A nanobody against the flagellar protein FlgN

The starting design is a nanobody that sits against a helical face of FlgN, a flagellar protein from Chromatiaceae, touching it with framework residues as well as all three CDR loops. Structures here are models, and whether a change strengthens, weakens or maintains binding is assessed by computation, not by measurement.

Target sequence: MGRLEQFADSLSRSVTLIHQLEESMLEELRAIESRAPDQLQTIVAEKLALVDQLEQETARQKQWVELEGRSFTPEGIDAFIAALDPSEALRGPWTKLRAGIERCDKLNKKNARLVEREQKRVAMSLRILKGEDNASSTYDLKGRPQTGRIQGRTISQA

Starting nanobody: QVQLVESGGGLVQPGGSLRLSCAASGSTSSIRLMGWYRQAPGEQRESVASMNSGGSTYYADSVKGRFTISRDNAKNTVALQMNSLKPEDTAVYYCHALERRDGQRREYWGQGTQVTVSS

Folding the sequences together gives this model.
């Protein structure tokens, strides 16, 4: 199989994978919002496996583009396609991949903010249950001292 | 529909090994992920290892380097080789499969197989 055909196949797989990752991140959002920890575990496992596959495809694509003397940048890939694919059949898939990456980046940032917000809510509730007042918790944010005898154990479970 | 059947559980001494196997049957063409989860008495179910259809794997930190997930795509089976077993690995181990069709997500769970690590 020629290098262009191999690149085209890899690019097609990346488009499929980025769409699957987007689906997984949308389900992650729903699981965070509904506080469904069992579903969240399985969605995270799916997401991480997809990211690993995308990284493998990206590494192959990088090697092929660089073997043609181009940098692995949007400009370099555009030039790679222009030079090696006169039918320009790869521009559609390339555009889809870039758009999918952007959508996944936005979803990842949104999901990360939602998880952080939930962790802060739980931390405040635990401080109330322990009988800590809010003024004392400011000292805990600086990583220092709890008066008395405290086992500063982590209470988050991974 | 997908049905999952686990096998290979049992009693083993600390430091020993077990191999779990899970066979998927039914309409398996849309399965994207298979893996293993475990649940000890009084604990929440936790992820152990997963593998997607492309062969990418995930392992929980507590089992990394000791457990190996493998897959036979032709047989739609996934296996978990568990080496250097510890008492804290004692749990019911569940096979899990994730299917996606037309944006719909379905999960399937096996009945579970007991793994006991004890002297």
């Amino acid at each position: 199989m020629g290098r262009l055909e191999q690149f085209a196949d890899s690019l097609s797989r990346s488009v499929t994978l980025i769409h699957q990752l987007e689906e997984s991140m949308l389900e992650e959002l729903r699981a965070i919002e509904s506080r469904a920890p069992d579903q969240l575990q399985t969605i995270v496992a799916e997401k991480l496996a997809l990211v690993d596959q995308l990284e493998q495809e990206t590494a192959r694509q990088k090697q092929w583009v660089e073997l043609e003397g181009r940098s692995f940048t949007p400009e370099g890939i555009d030039a790679f396609i222009a030079a090696l694919d006169p039918s320009e059949a790869l521009r559609g898939p390339w555009t889809k991949l870039r758009a999918g990456i952007e959508r996944c980046d936005k979803l990842n940032k949104k999901n990360a903010r939602l998880v952080e917000r939930e962790q802060k809510r739980v931390a405040m509730s635990l401080r109330i249950l322990k009988g800590e007042d809010n003024a004392s918790s400011t000292y805990d944010l600086k990583g220092r001292p709890q008066t008395g005898r405290i086992q500063g154990r982590t209470i988050s479970q991974a | 529909q997908v049905q999952l059947v686990e096998s290979g559980g049992g009693l083993v001494q600390p430091g020993g090994s077990l191999r779990l196997s899970c066979a998927a049957s039914g309409s398996t063409s849309s399965i994207r992920l298979m893996g293993w989860y475990r649940q000890a008495p009084g604990e929440q179910r936790e992820s152990v290892a997963s593998m997607n259809s492309g062969g990418s794997t995930y392992y929980a930190d507590s089992v990394k380097g000791r457990f190996t997930i493998s897959r036979d795509n032709a047989k739609n089976t996934v296996a978990l080789q568990m080496n250097s077993l510890k008492p804290e690995d004692t749990a019911v181990y569940y096979c899990h499969a994730l299917e996606r069709r037309d944006g719909q997500r379905r999960e399937y769970w096996g009945q579970g197989t007991q793994v006991t690590v004890s002297s």

Numbering runs sequentially along each chain and follows no antibody scheme. In CDR1, the nanobody's Arg32 forms a salt bridge with the target's Glu23, and its Leu33 rests on Ala45 and Glu46. CDR2 lies along the target from Leu48 to Gln53, while CDR3 covers Thr42, Ile43 and an acidic patch made of Glu23, Glu27 and Glu46. From the framework, Tyr37 and Trp109 press on the target's Thr42, and Arg45 and Ser47 make backbone hydrogen bonds to its Gln41. Every replacement is made in the nanobody and compared with the reference, meaning the best design so far, which at first is the starting design.

The first trial, Arg100→Asn in CDR3, gives a much poorer predicted binder. Arg100 lies against the target's Glu23 and forms a salt bridge with Glu46. The variant has no reliable pose from which to read new contacts, but asparagine is short and neutral, so the likely cost is the loss of a positive charge that reaches the acidic patch.

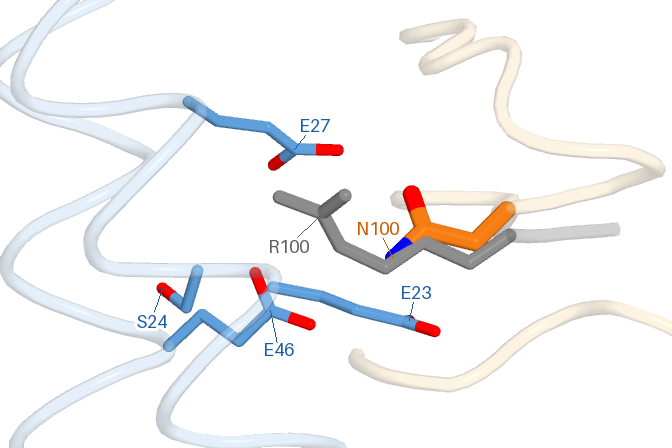
Arg100→Asn beside the target's Glu23, Ser24, Glu27 and Glu46, with the old side chain in gray, the new one in orange and target residues in blue. Throughout, dashed lines are the polar contacts of just the one model drawn; the description keeps to bonds found in a majority of the models.

With Ser56→Thr in CDR2, the design is a poorer predicted binder. Ser56 fits against the target's Ala49 and Asp52 and hydrogen-bonds to the latter. Threonine also has a hydroxyl, yet the variant cannot be placed with confidence. Its extra methyl group may be awkward where the loop runs close to the helix.

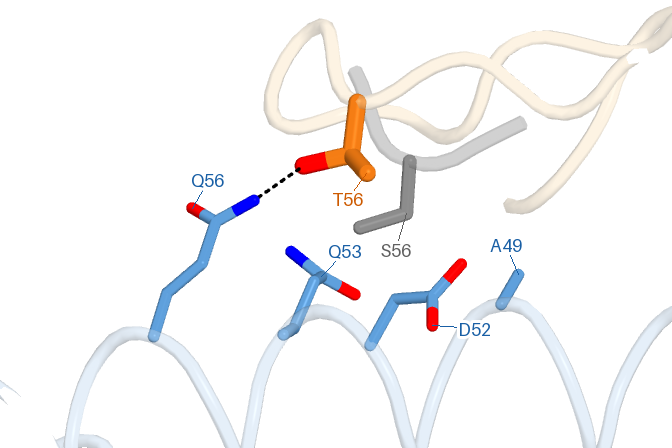
Ser56→Thr with the target's Ala49, Asp52, Gln53 and Gln56.

Asn52→Thr, also in CDR2, makes a poorer predicted binder than the reference. Asn52 rests on the target's Ala49 and hydrogen-bonds both to that residue's backbone and to Gln53. Threonine's shorter reach may not span both partners, though the variant's pose is too uncertain to show what it keeps.

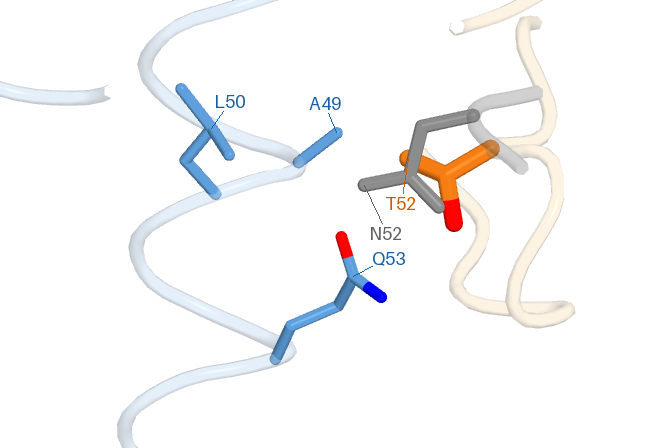
Asn52→Thr with the target's Ala49, Leu50 and Gln53.

The next trial, Ser56→Arg, yields a poorer predicted binder. Arginine could in principle turn the serine's hydrogen bond with the target's Asp52 into a salt bridge, but no dependable pose emerges. Taken with the threonine result, this suggests that there is little room here, even for a side chain of complementary charge.

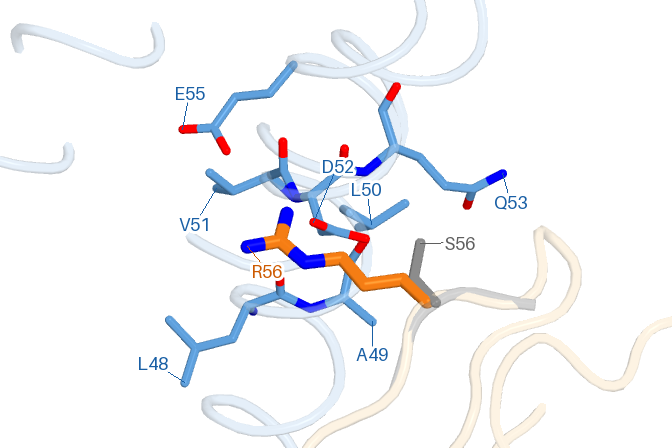
Ser56→Arg, laid onto the reference pose, with the target's Leu48 to Gln53 and Glu55.

Asn52→Arg is a much poorer predicted binder. The compact amide that meets the target's Ala49 and Gln53 gives way to a long, charged side chain, and the model no longer settles on a clear placement. Arginine is probably too large for a position within hydrogen-bonding distance of the target's backbone.

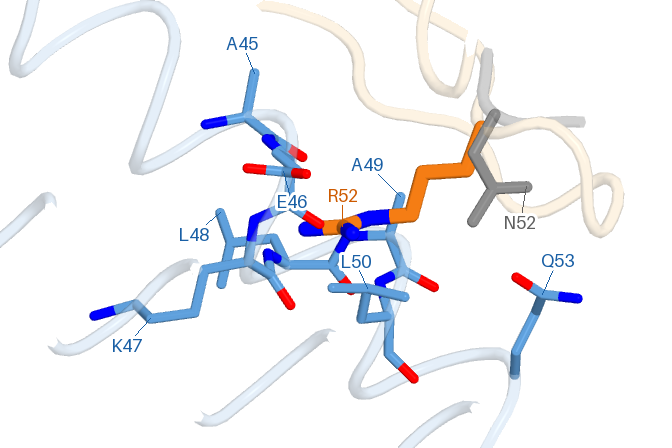
Asn52→Arg, laid onto the reference pose, with the target's Ala45 to Leu50 and Gln53.

In CDR3, Arg105→Ile produces a much poorer predicted binder. Arg105 lies across the target's Glu27 and Ile43 and hydrogen-bonds to Thr42. Isoleucine might suit Ile43, but it offers neither a hydrogen bond nor a charge to match Glu27. That is a plausible cause, although the variant's own contacts cannot be established.

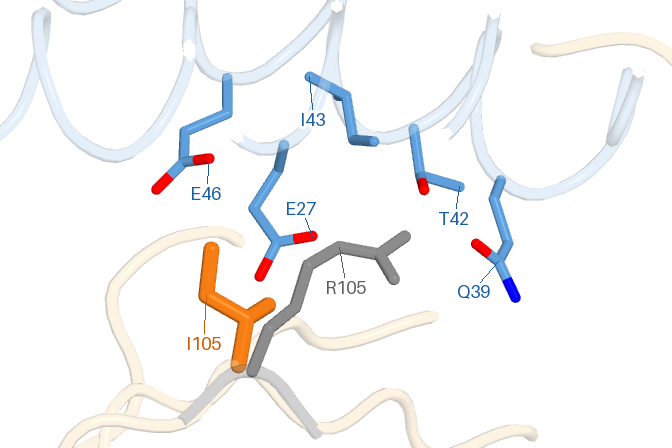
Arg105→Ile, laid onto the reference pose, with the target's Glu27, Gln39, Thr42, Ile43 and Glu46.

A much poorer predicted binder results from Glu107→Leu. This CDR3 glutamate both touches the target's Thr42 and hydrogen-bonds to it. Leucine gives up the charge and the hydrogen bond together, and with no trustworthy pose for the variant, this trial cannot say which loss matters more.

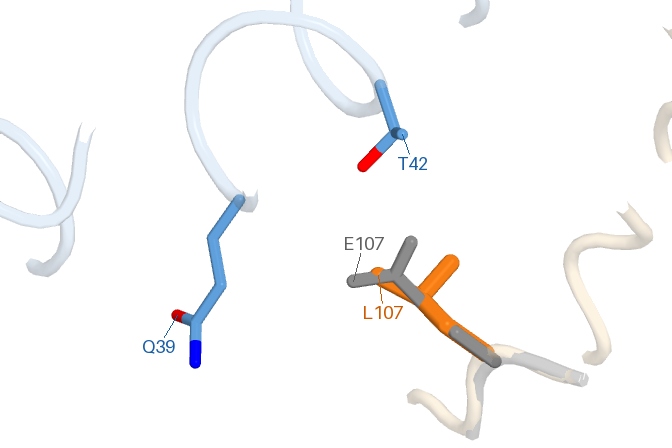
Glu107→Leu, laid onto the reference pose, with the target's Gln39 and Thr42.

Arg100→Lys gives a better predicted binder. Where arginine forms a salt bridge only with the target's Glu46, lysine pairs with Glu23, Glu27 and Glu46. Its compact charged tip seems to fit among the carboxylates, which agrees with the asparagine result in pointing to a need for positive charge. Elsewhere, the nanobody's Tyr37 gains contact with Gln41 and its Tyr58 with Ala45, its Ser56 trades contact with Ala49 for Gln53, and its Ser47 loses the backbone hydrogen bond to Gln41. Lys100 is carried forward in the new reference.

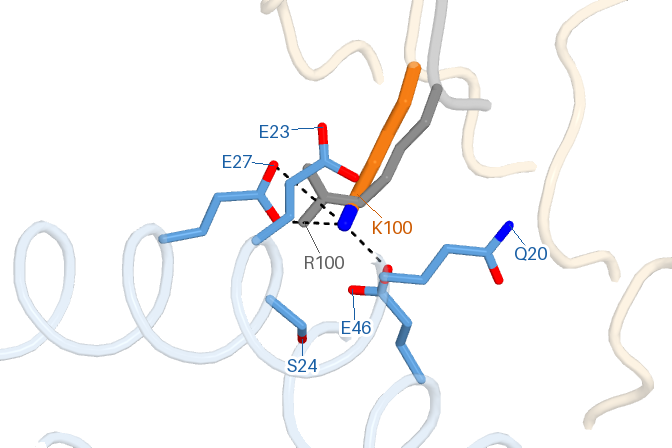
Arg100→Lys with the target's Gln20, Glu23, Ser24, Glu27 and Glu46.

Against this reference, Glu107→Ile is a much poorer predicted binder. Like leucine, isoleucine is uncharged and cannot continue the hydrogen bond to the target's Thr42, and again the pose is unresolved. Hydrophobic bulk, however it branches, appears to be no substitute for the glutamate.

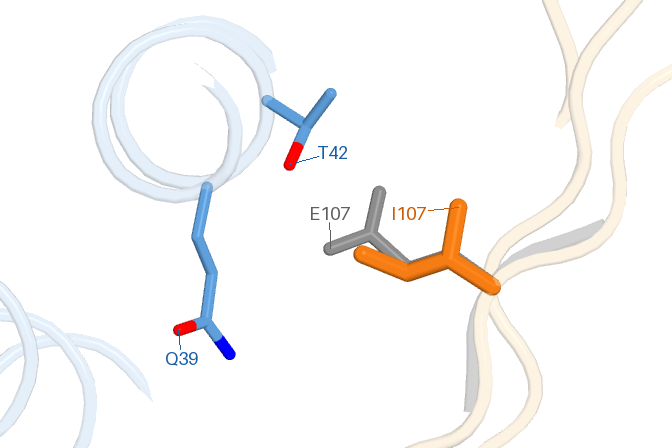
Glu107→Ile, laid onto the reference pose, with the target's Gln39 and Thr42.

Glu107→Gln leaves the design a much poorer predicted binder. Glutamine keeps both the hydrogen bond and the packing with the target's Thr42, and the only contact lost is between the nanobody's Tyr58 and the target's Ala45. The contacts do not explain so large a drop. All the replacements tried here remove a negative charge, so the carboxylate itself may matter, perhaps by steadying the arginine-rich CDR3.

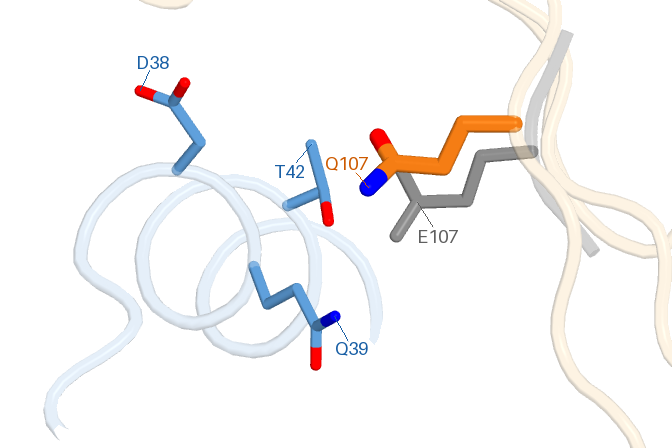
Glu107→Gln with the target's Asp38, Gln39 and Thr42.

With Arg105→Tyr, the nanobody is a much poorer predicted binder. In the current reference, Arg105 forms salt bridges with the target's Glu27 and Glu46 in addition to its hydrogen bond to Thr42 and its contact with Ile43. The tyrosine variant finds no convincing pose. Tyrosine can pack and donate a hydrogen bond but shares isoleucine's lack of charge, so the salt bridges are the likeliest thing missing.

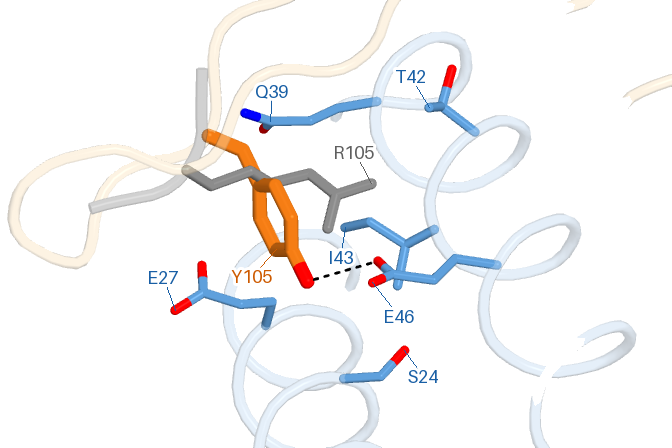
Arg105→Tyr with the target's Ser24, Glu27, Gln39, Thr42, Ile43 and Glu46.

Tyr58→Leu in CDR2 makes a better predicted binder. Leucine touches the same target residues as tyrosine, Ala45 and Leu48, so this nonpolar patch does not appear to need a ring or a hydroxyl. The smaller aliphatic side chain may let the nanobody seat more comfortably: its Ser47 regains the backbone hydrogen bond to Gln41, and its Ser56 moves from Gln53 back onto Ala49. Leu58 joins Lys100 in the reference.

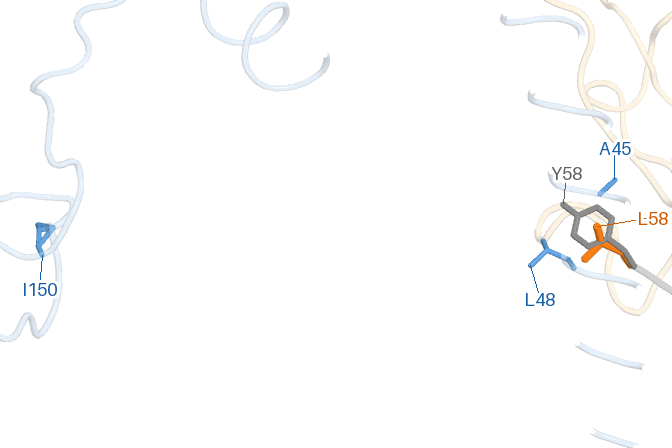
Tyr58→Leu with the target's Ala45, Leu48 and Ile150.

A better predicted binder comes from Ser56→Gly. The serine's packing and its hydrogen bond to the target's Asp52 disappear, and glycine only grazes Ala49, Asp52, Gln53 and Gln56. However, the nanobody's neighboring Thr57 now hydrogen-bonds to Asp52 through both backbone and side chain. Removing the side chain probably gives the loop the room or flexibility to bring Thr57 in, which fits the poorer showing of threonine and arginine at position 56. The reference now carries Gly56, Leu58 and Lys100.

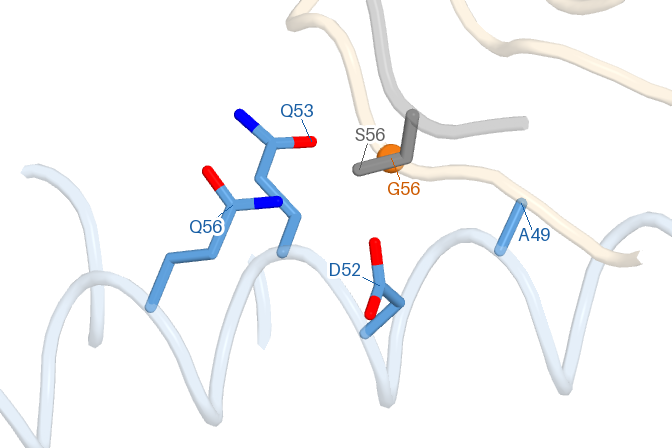
Ser56→Gly with the target's Ala49, Asp52, Gln53 and Gln56.

Leu98→Glu in CDR3 is a much poorer predicted binder. Leucine lies against the target's Glu46, whereas glutamate finds no lasting partner and the whole pose moves. The nanobody loses Ser47's packing on Gln41, Asn52's hydrogen bond to the Ala49 backbone and Arg105's salt bridge with Glu27. Repulsion between the new carboxylate and the acidic patch is the natural explanation.

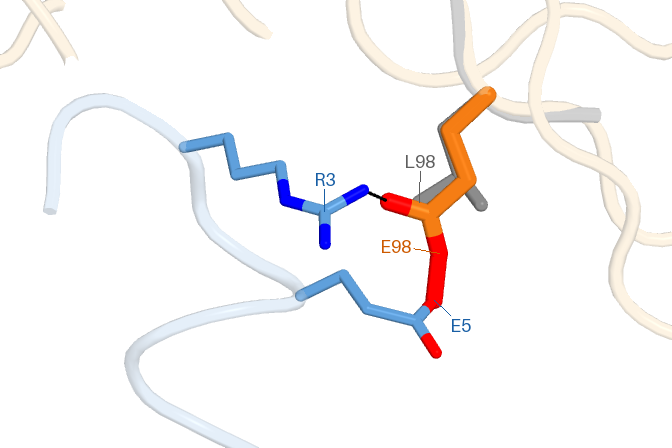
Leu98→Glu, with the reference nanobody laid onto the new pose and the target's Arg3 and Glu5 drawn.

Asn52→Thr, tried now in the updated reference, is about an equally good predicted binder. Threonine keeps the hydrogen bond to the target's Gln53 and the contact with Ala49, and it trades the bond to the Ala49 backbone for packing on Leu50. The nanobody's Leu58 also reaches Ala49, while its Ser47 loses hold of Gln41. Gains and losses seem to cancel, and Asn52 stays. The same replacement is unfavorable in the starting design, so its effect depends on the surrounding residues, though no single one of the intervening changes can be credited.

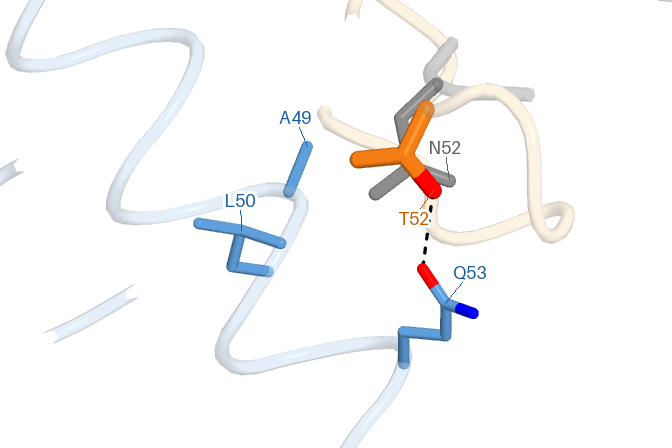
Asn52→Thr in the updated reference, with the target's Ala49, Leu50 and Gln53.

Ser50→Arg in CDR2 gives a much poorer predicted binder. Serine hardly reaches the target's Ala45. Arginine does lie against it but gains no salt bridge, while the nanobody's Tyr37 loses contact with Thr42 and its Ser47 loses both packing and hydrogen bonding with Gln41. The long side chain probably props the framework away from the target.

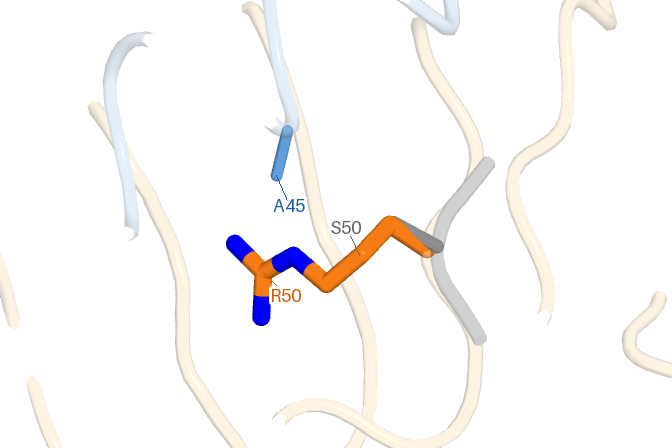
Ser50→Arg with the target's Ala45.

The best design overall carries Ser56→Gly/Tyr58→Leu/Arg100→Lys. It is a far better predicted binder than the starting design, and its interface is modelled with confidence.

Final nanobody: QVQLVESGGGLVQPGGSLRLSCAASGSTSSIRLMGWYRQAPGEQRESVASMNSGGGTLYADSVKGRFTISRDNAKNTVALQMNSLKPEDTAVYYCHALEKRDGQRREYWGQGTQVTVSS

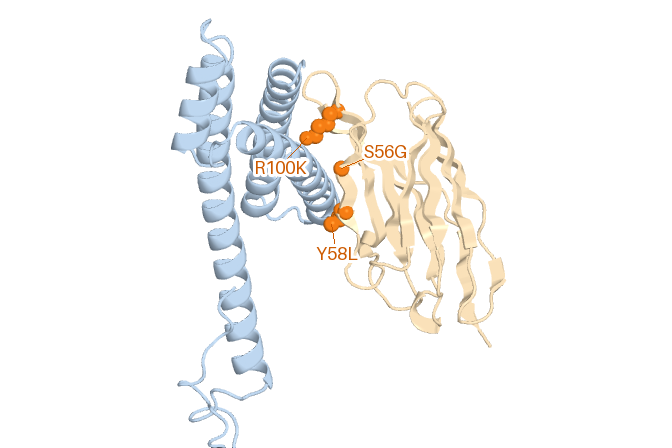
The whole final complex, with the target in pale blue, the nanobody in pale orange and the side chains that differ from the start as orange spheres.

The predictions favor a binder that meets the target's Glu23, Glu27 and Glu46 with long, positively charged side chains: lysine at 100 and arginine at 105, supported by the nanobody's Arg32, with an uncharged Leu98 beside them. At the target's Thr42 they favor glutamate at 107, where even glutamine falls well short. The nanobody's Tyr37, Arg45, Ser47, His96 and Trp109 complete the modelled hold on Gln41 and Thr42, though no replacement tests them.

Along CDR2 the predictions favor modest size: leucine at 58 against the target's Ala45 and Leu48, glycine at 56 so that the nanobody's Thr57 can reach Asp52, and a small polar residue at 52 to hydrogen-bond with Gln53, asparagine being the more dependable choice. They argue against neutral replacements at 100, 105 and 107, a negative charge facing the acidic patch, and bulky side chains at 50, 52 and 56, where the nanobody runs close to the helix.